# Binding a bacterial DUF4279 domain, one step at a time

An arginine flanked by a proline-rich stretch of loop marks this site on a bacterial DUF4279 domain-containing protein. A 66-residue minibinder lays a helix against that loop and pairs its first strand with a strand of the target. Every structure and binding outcome here is computed, not measured.

Target: MNEGEVYFALFADEFDPDEVTKIVGIDPTTTRRKGNPIPRCTFWEYSTGKIEDEVVDVYEMSSSLIATLALHADKIIQAKERFGLQAVLAVVLTVTPDDSKSTPAIGFESEVIAFLHKVGATIDIDTYRGES

Starting binder: DVRVRLNIIEEDEYLIIVIYLGGRVYVLEVPKDVDFEEFMKELREQGLSEDDALEVVDKFNRLKKR

Here is the predicted structure of the unmutated complex.
């Protein structure tokens, strides 16, 4: 079974994610605070959640996410500057080992690319290949 | 702030982890239930610094929890 998750994250060594929420104006789906020794960073994340499907479509998942986030782009930039944050759009895929099944559709529409460039975000794609 | 990328291949009893870090590639084979100490030991034996190894373990845990 193919699985996918797309999330946008703001992160730095240490900051208060609640202050980021106040500036950005969107509740995160998850926050993670720096631990000892892990996690290495604090994160403010806004996610599609995990999708398990025969067809995992990164174009659609990323576009859906950015439809909301882009409305707050100027505030995201403000939060980044105020707290010295980095931004990433992360794609986490679990690909079925069954060669007869379609792999996830991976790509990004121009609107997604424009938003990521505007807020100074990178793209990170992590893959995981299941046995069973 | 070291960027780590992982590709993880799950086998019956172990994981193959391909690690991209600092312009280098590392390949490890670890038990599916590898704990923190064992994973750190394997990474250090591959030549990663303690700080780089912590980044790898941190990334791995984030992926496993999703």
């Amino acid at each position: 079974m193919n699985e996918g998750e797309v999330y946008f994250a703001l992160f730095a060594d240490e900051f208060d994610p609640d202050e980021v929420t106040k500036i950005v104006g969107i509740d995160p789906t998850t926050t993670r605070r720096k631990g000892n020794p892990i996690p290495r960073c604090t994160f403010w994340e806004y996610s599609t959640g995990k999708i398990e499907d025969e067809v995992v479509d990164v174009y659609e998942m990323s576009s859906s996410l950015i439809a909301t986030l882009a409305l707050h782009a100027d505030k995201i930039i403000q939060a980044k500057e105020r707290f010295g944050l980095q931004a990433v759009l992360a794609v986490v895929l679990t690909v079925t080992p069954d060669d007869s099944k379609s792999t996830p559709a991976i790509g990004f529409e121009s609107e997604v690319i424009a938003f990521l460039h505007k807020v100074g975000a990178t793209i990170d794609i992590d893959t995981y290949r299941g046995e069973s | 702030d070291v960027r780590v990328r992982l590709n993880i291949i799950e086998e019956d009893e172990y994981l193959i982890i391909v690690i991209y870090l600092g312009g280098r590639v590392y390949v490890l084979e670890v038990p599916k239930d590898v704990d923190f100490e064992e994973f750190m030991k394997e990474l250090r034996e591959q030549g990663l610094s303690e700080d780089d190894a912590l980044e790898v373990v941190d990334k791995f845990n984030r992926l496993k929890k999703r």

Each step edits the binder and is judged against the parent sequence, the best design so far.

## The second helix and the arginine loop

Binder L54 rests on target P37 and R40, and E55 forms a salt bridge with R40. Are L54N and E55Y harmful or helpful? Very harmful, the prediction says. No reliable pose emerges, perhaps because the loop loses both a nonpolar partner and a countercharge.

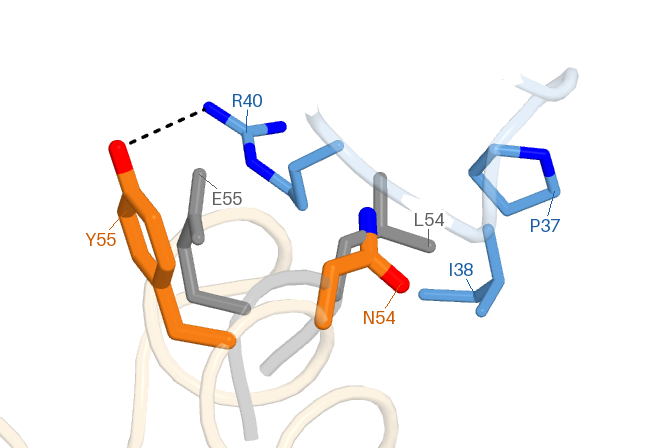
L54N and E55Y beside target P37, I38 and R40, with old side chains gray, new ones orange and target residues blue. These views use one predicted model apiece and draw its polar contacts as dashes; a bond that most other predictions lack is treated as absent in the text.

Binder R66 pairs with target E5 and E45 and touches Y7. Does R66E, with L54M and E55L at the loop, weaken the interaction? Yes, it is predicted to, and the pose is uncertain. Salt bridges are presumably lost at both sites, and E66 would face like charges.

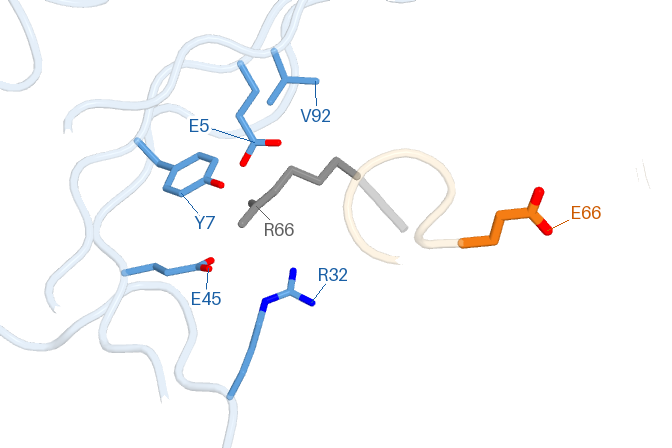
R66E, overlaid on the parent's pose, near target E5, Y7 and E45.

Binder E11 lies near target E131, D58 nestles against I38, P39 and R40, and R62 leans on F43. True or false: E11D, D58H and R62I would cost binding? True, a large loss is predicted, with no dependable pose. Histidine may be unable to replace the hydrogen bond from D58 to the target's R40 backbone, though no edit is isolated.

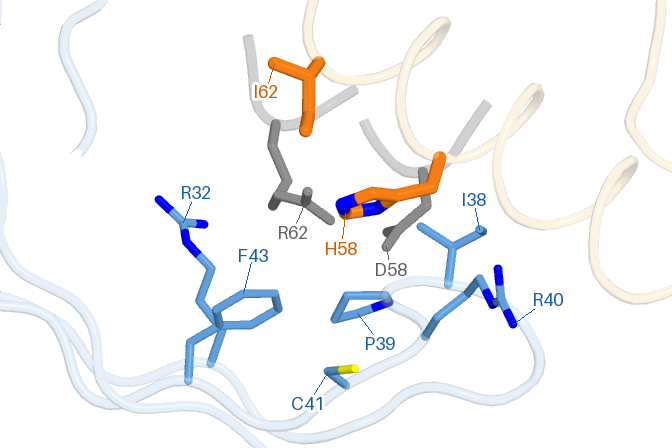
D58H and R62I near target I38, P39, R40 and F43.

## The paired strand and the helix beside it

Binder R5 grazes target D124 and D126, I8 pairs with the backbone of T127 and R129, and E55 bridges to R40. Good or bad for binding: R5T, I8V and E55D? Good, by prediction, and all three join the parent sequence. T5 hydrogen-bonds to target D124, V8 and D55 keep the old pairings, and binder L6 gains a backbone bond to target T127. Shorter side chains may let the strands settle together.

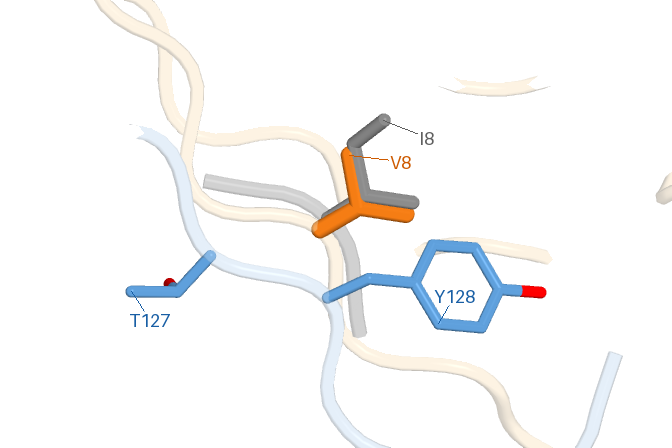
I8V beside target T127 and Y128.

Binder N7 hydrogen-bonds to target T127, while K64 has no steady partner. What is the expected outcome of N7H and K64F? Probably much improved binding, and both edits carry forward. H7 keeps the hydrogen bond, and F64 lies against target V92, T127 and Y128. Covering this largely nonpolar patch is a plausible cause, although H7 may contribute.

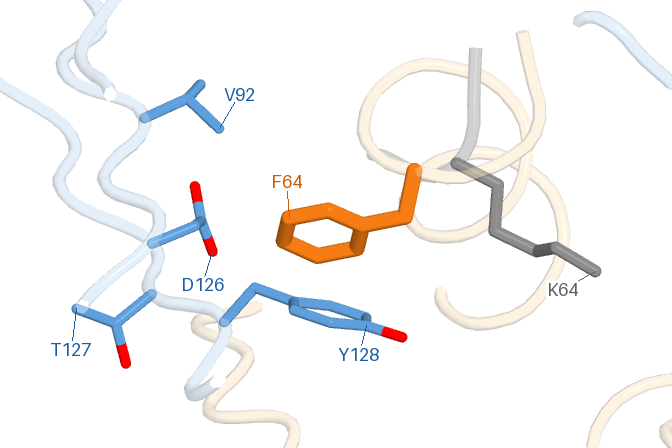
K64F near target V92, T127 and Y128.

Binder T5 now only skims target D124 to D126, V57 brushes I38, and R62 rests on R32 and F43. Are T5D, V57D and R62F harmful or helpful? Severely harmful, apparently: the model finds no convincing pose. D5 would sit beside two target aspartates, and D57 would bring charge toward an isoleucine.

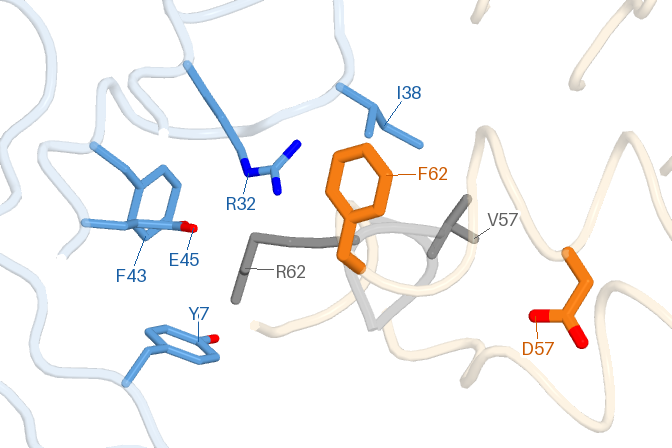
R62F and V57D near target R32, I38 and F43.

Binder L15 lightly touches target Y128, D58 grips the loop, and L63 and F64 flank target V92. Do L15E, D58R, L63F and F64L weaken the interaction? Yes, greatly in the prediction, which leaves placement unresolved. R58 might repel target R40, and E15 might unsettle the binder's own sheet.

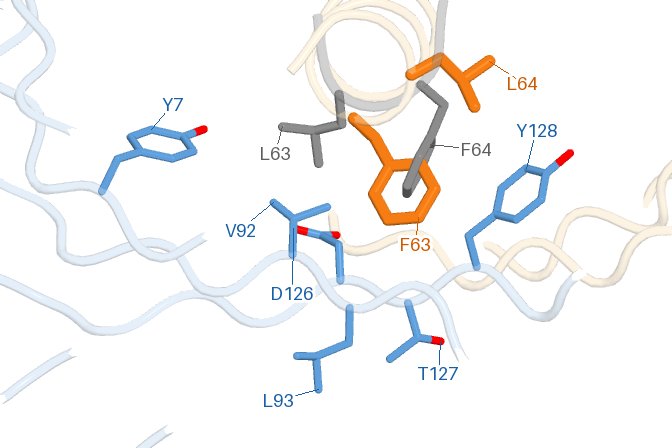
F64L and L63F, overlaid on the parent's pose, near target Y7, V92 and Y128.

Binder V4 sits at the fringe of target D124 and D126, and V8 lies on Y128. True or false: V4T and V8I would cost binding? True, and the computed loss is large. Both positions keep their contacts, yet binder R62, L63 and F64 lose touch with target R32, Y7 and V92, respectively. The helix may shift, but the contacts do not reveal which edit moves it.

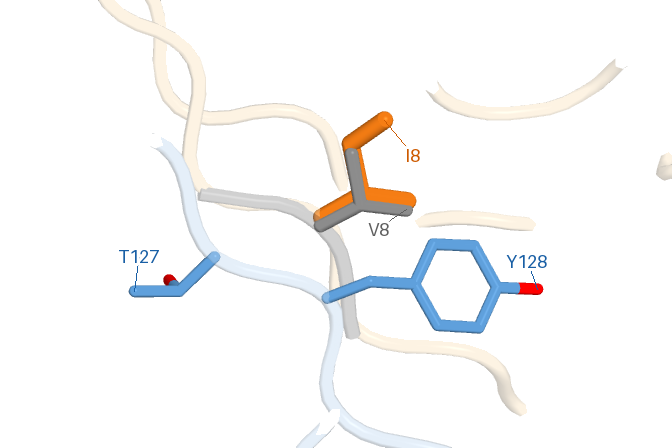
V8I beside target T127 and Y128.

Binder L6 makes backbone bonds with target D126 and T127, L15 grazes Y128, and L63 touches Y7, V92 and D126. Good or bad for binding: L6I, L15P and L63I? Very bad, as modelled. Binder positions 6, 7 and 8 lose their hydrogen bonds to the target strand, and I63 trades target Y7 and V92 for Y128. Proline in the neighboring strand, or branching at position 6, could distort the pairing.

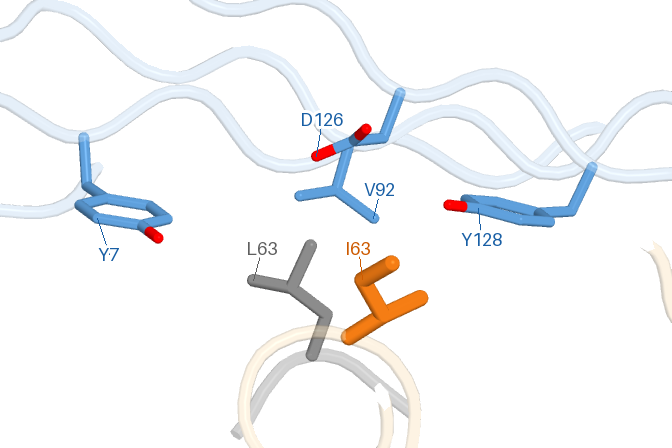
L63I near target Y7, V92, D126 and Y128.

## Side chains along the helices

Binder F36 covers target P37 and I38, and L63 spans Y7, V92 and D126. What is the expected outcome of F36Y and L63F? Probably diminished binding. Y36 no longer reaches target P37, and F63 loses D126, suggesting that the larger side chains fit less snugly.

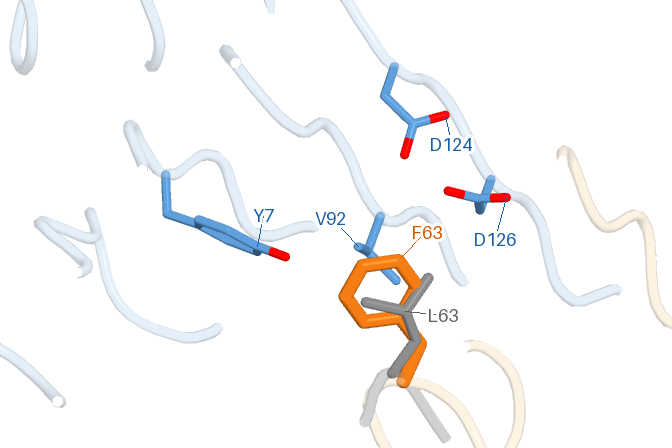
L63F near target Y7, V92 and D126.

Binder N61 brushes target I38, R62 rests on R32 and F43, and F64 covers the V92 patch. Are N61D, R62Q and F64L harmful or helpful? Neither, apparently, in the model, so the parent sequence stays. D61 settles against target I38 and Q62 hydrogen-bonds to R32, while L64 merely grazes Y128. The new contacts may offset the lost aromatic packing.

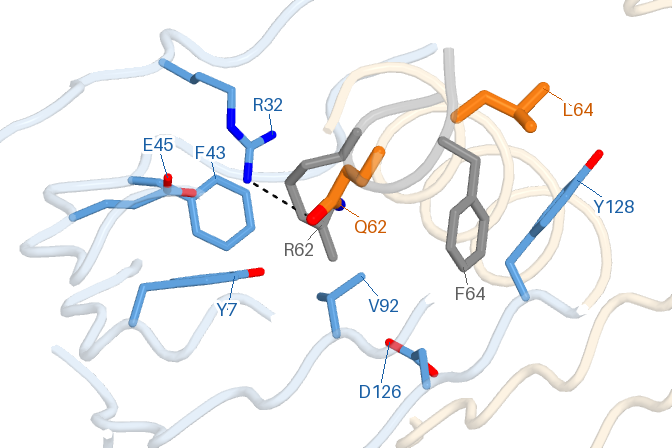
R62Q and F64L near target R32, F43, V92 and Y128.

## The strand pair and its surroundings

Binder L6 bonds to target D126 and T127, while E10 binds Y128 and R129 near the like-charged E131. Do L6I and E10S weaken the interaction? Yes, a steep drop is predicted. S10 keeps the hydrogen bonds and removes the like charge, but I6 again loses its backbone bonds. That repetition makes L6I the likelier cause.

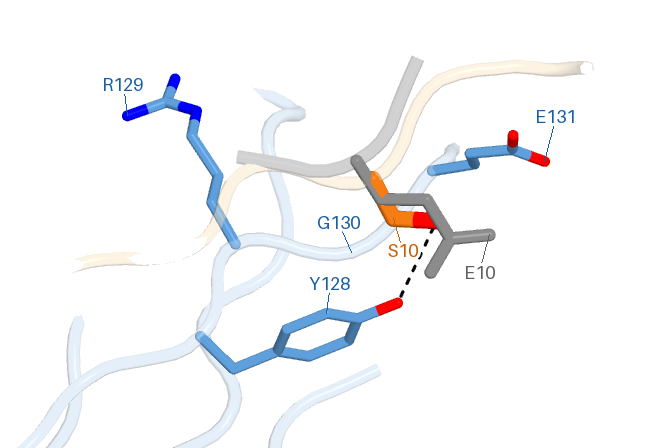
E10S beside target Y128, R129 and E131.

Binder E11 and D12 have no steady partners, N61 skims target I38, and R62 touches R32 and F43. True or false: E11K, D12W, N61F and R62Q would cost binding? True, some is predicted to be lost. K11 and W12 hardly reach target E131, F61 still only skims I38, and Q62 hydrogen-bonds to Y7 and R32. The contacts offer no clear explanation, though the added rings may be left exposed.

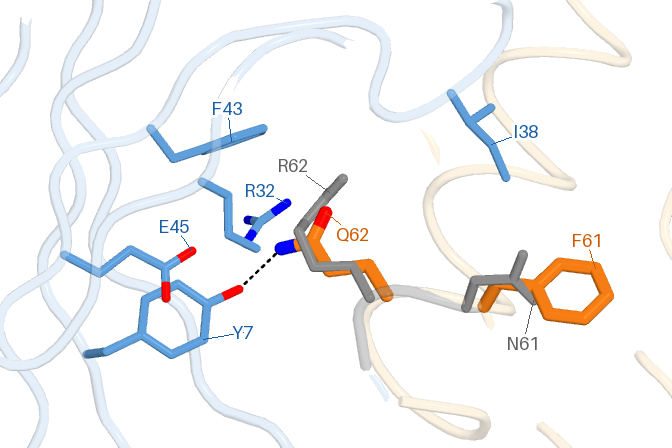
R62Q and N61F near target Y7, R32 and I38.

Binder V8 and F64 both lie against target Y128, while E11 is free. Good or bad for binding: V8N, E11D and F64R? Very bad, by computation, with no trustworthy pose. Polar replacements probably strip the target tyrosine of its nonpolar neighbors.

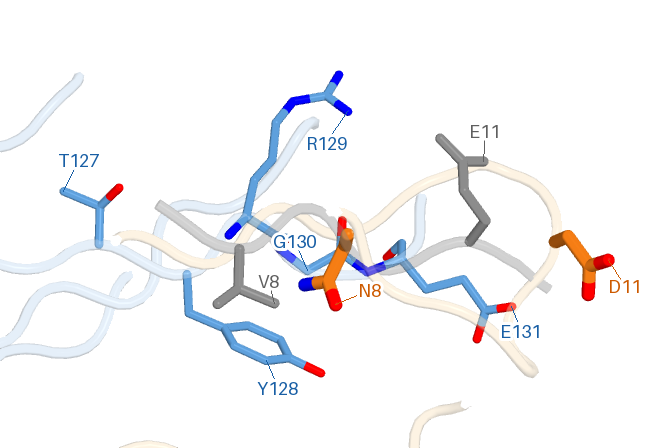
V8N and E11D, overlaid on the parent's pose, near target T127 to E131.

Binder T5 skims the target strand, D58 holds the loop, and K59 forms salt bridges with target D124 and D126. What is the expected outcome of T5I, D58Y and K59D? Probably much diminished binding, and no consistent pose appears. D59 would turn attraction into repulsion, while Y58 may crowd the loop.

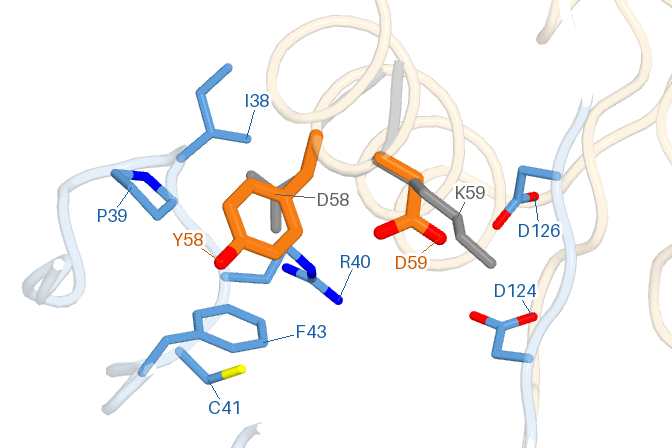
D58Y and K59D, overlaid on the parent's pose, near target R40, D124 and D126.

Binder E10 binds target Y128 and R129, whereas D12, L28 and K65 lack steady target contacts. Are E10D, D12G, L28V and K65R harmful or helpful? Helpful, the prediction suggests, and all four are kept. D10 retains the hydrogen bonds and also nestles against target G130 and E131, despite the like charge. G12 just brushes E131, and V28 and R65 stay clear. A shorter acid and a more flexible turn may improve the fit.

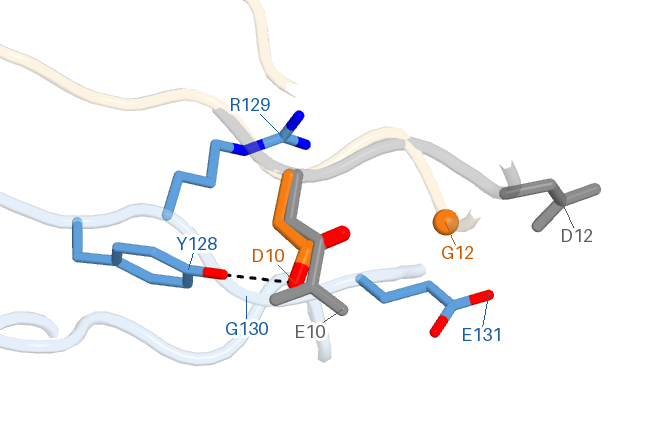
E10D and D12G beside target Y128 to E131.

## The whole interface

The best design carries R5T, N7H, I8V, E10D, D12G, L28V, E55D, K64F and K65R. Its interface is confidently modelled, and it is predicted to bind far better than the start.

Final binder: DVRVTLHVIDEGEYLIIVIYLGGRVYVVEVPKDVDFEEFMKELREQGLSEDDALDVVDKFNRLFRR

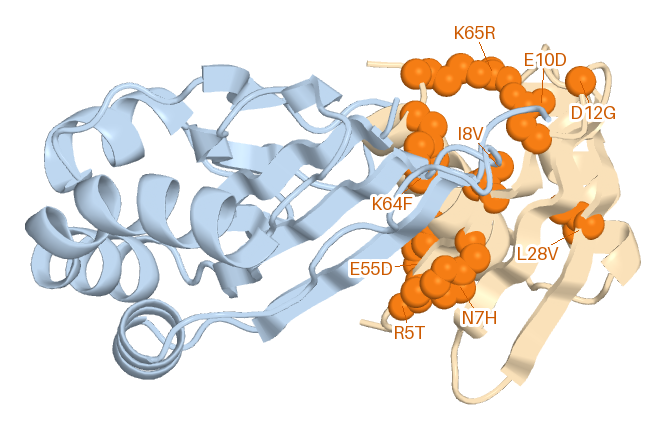
The final complex, with the target pale blue, the binder pale orange and changed side chains as orange spheres.

The predictions favor backbone pairing from binder positions 6, 8 and 10 to target T127 and R129, with leucine at 6, valine at 8 and a short acid at 10. Around target V92 and Y128 they favor nonpolar side chains, namely L63 and F64, although leucine at 64 is tolerated alongside other edits.

At the target's R40 loop, they favor nonpolar F36 and L54 together with acids at binder positions 51, 55 and 58. Binder K59 and R66 supply positive charge to the target pairs D124/D126 and E5/E45.

Since edits always come in groups, individual effects remain inferences. With that caution, the predictions argue against reversing those charges, adding bulk at 58, placing isoleucine at 6 or proline at 15, and making positions 8 and 64 polar.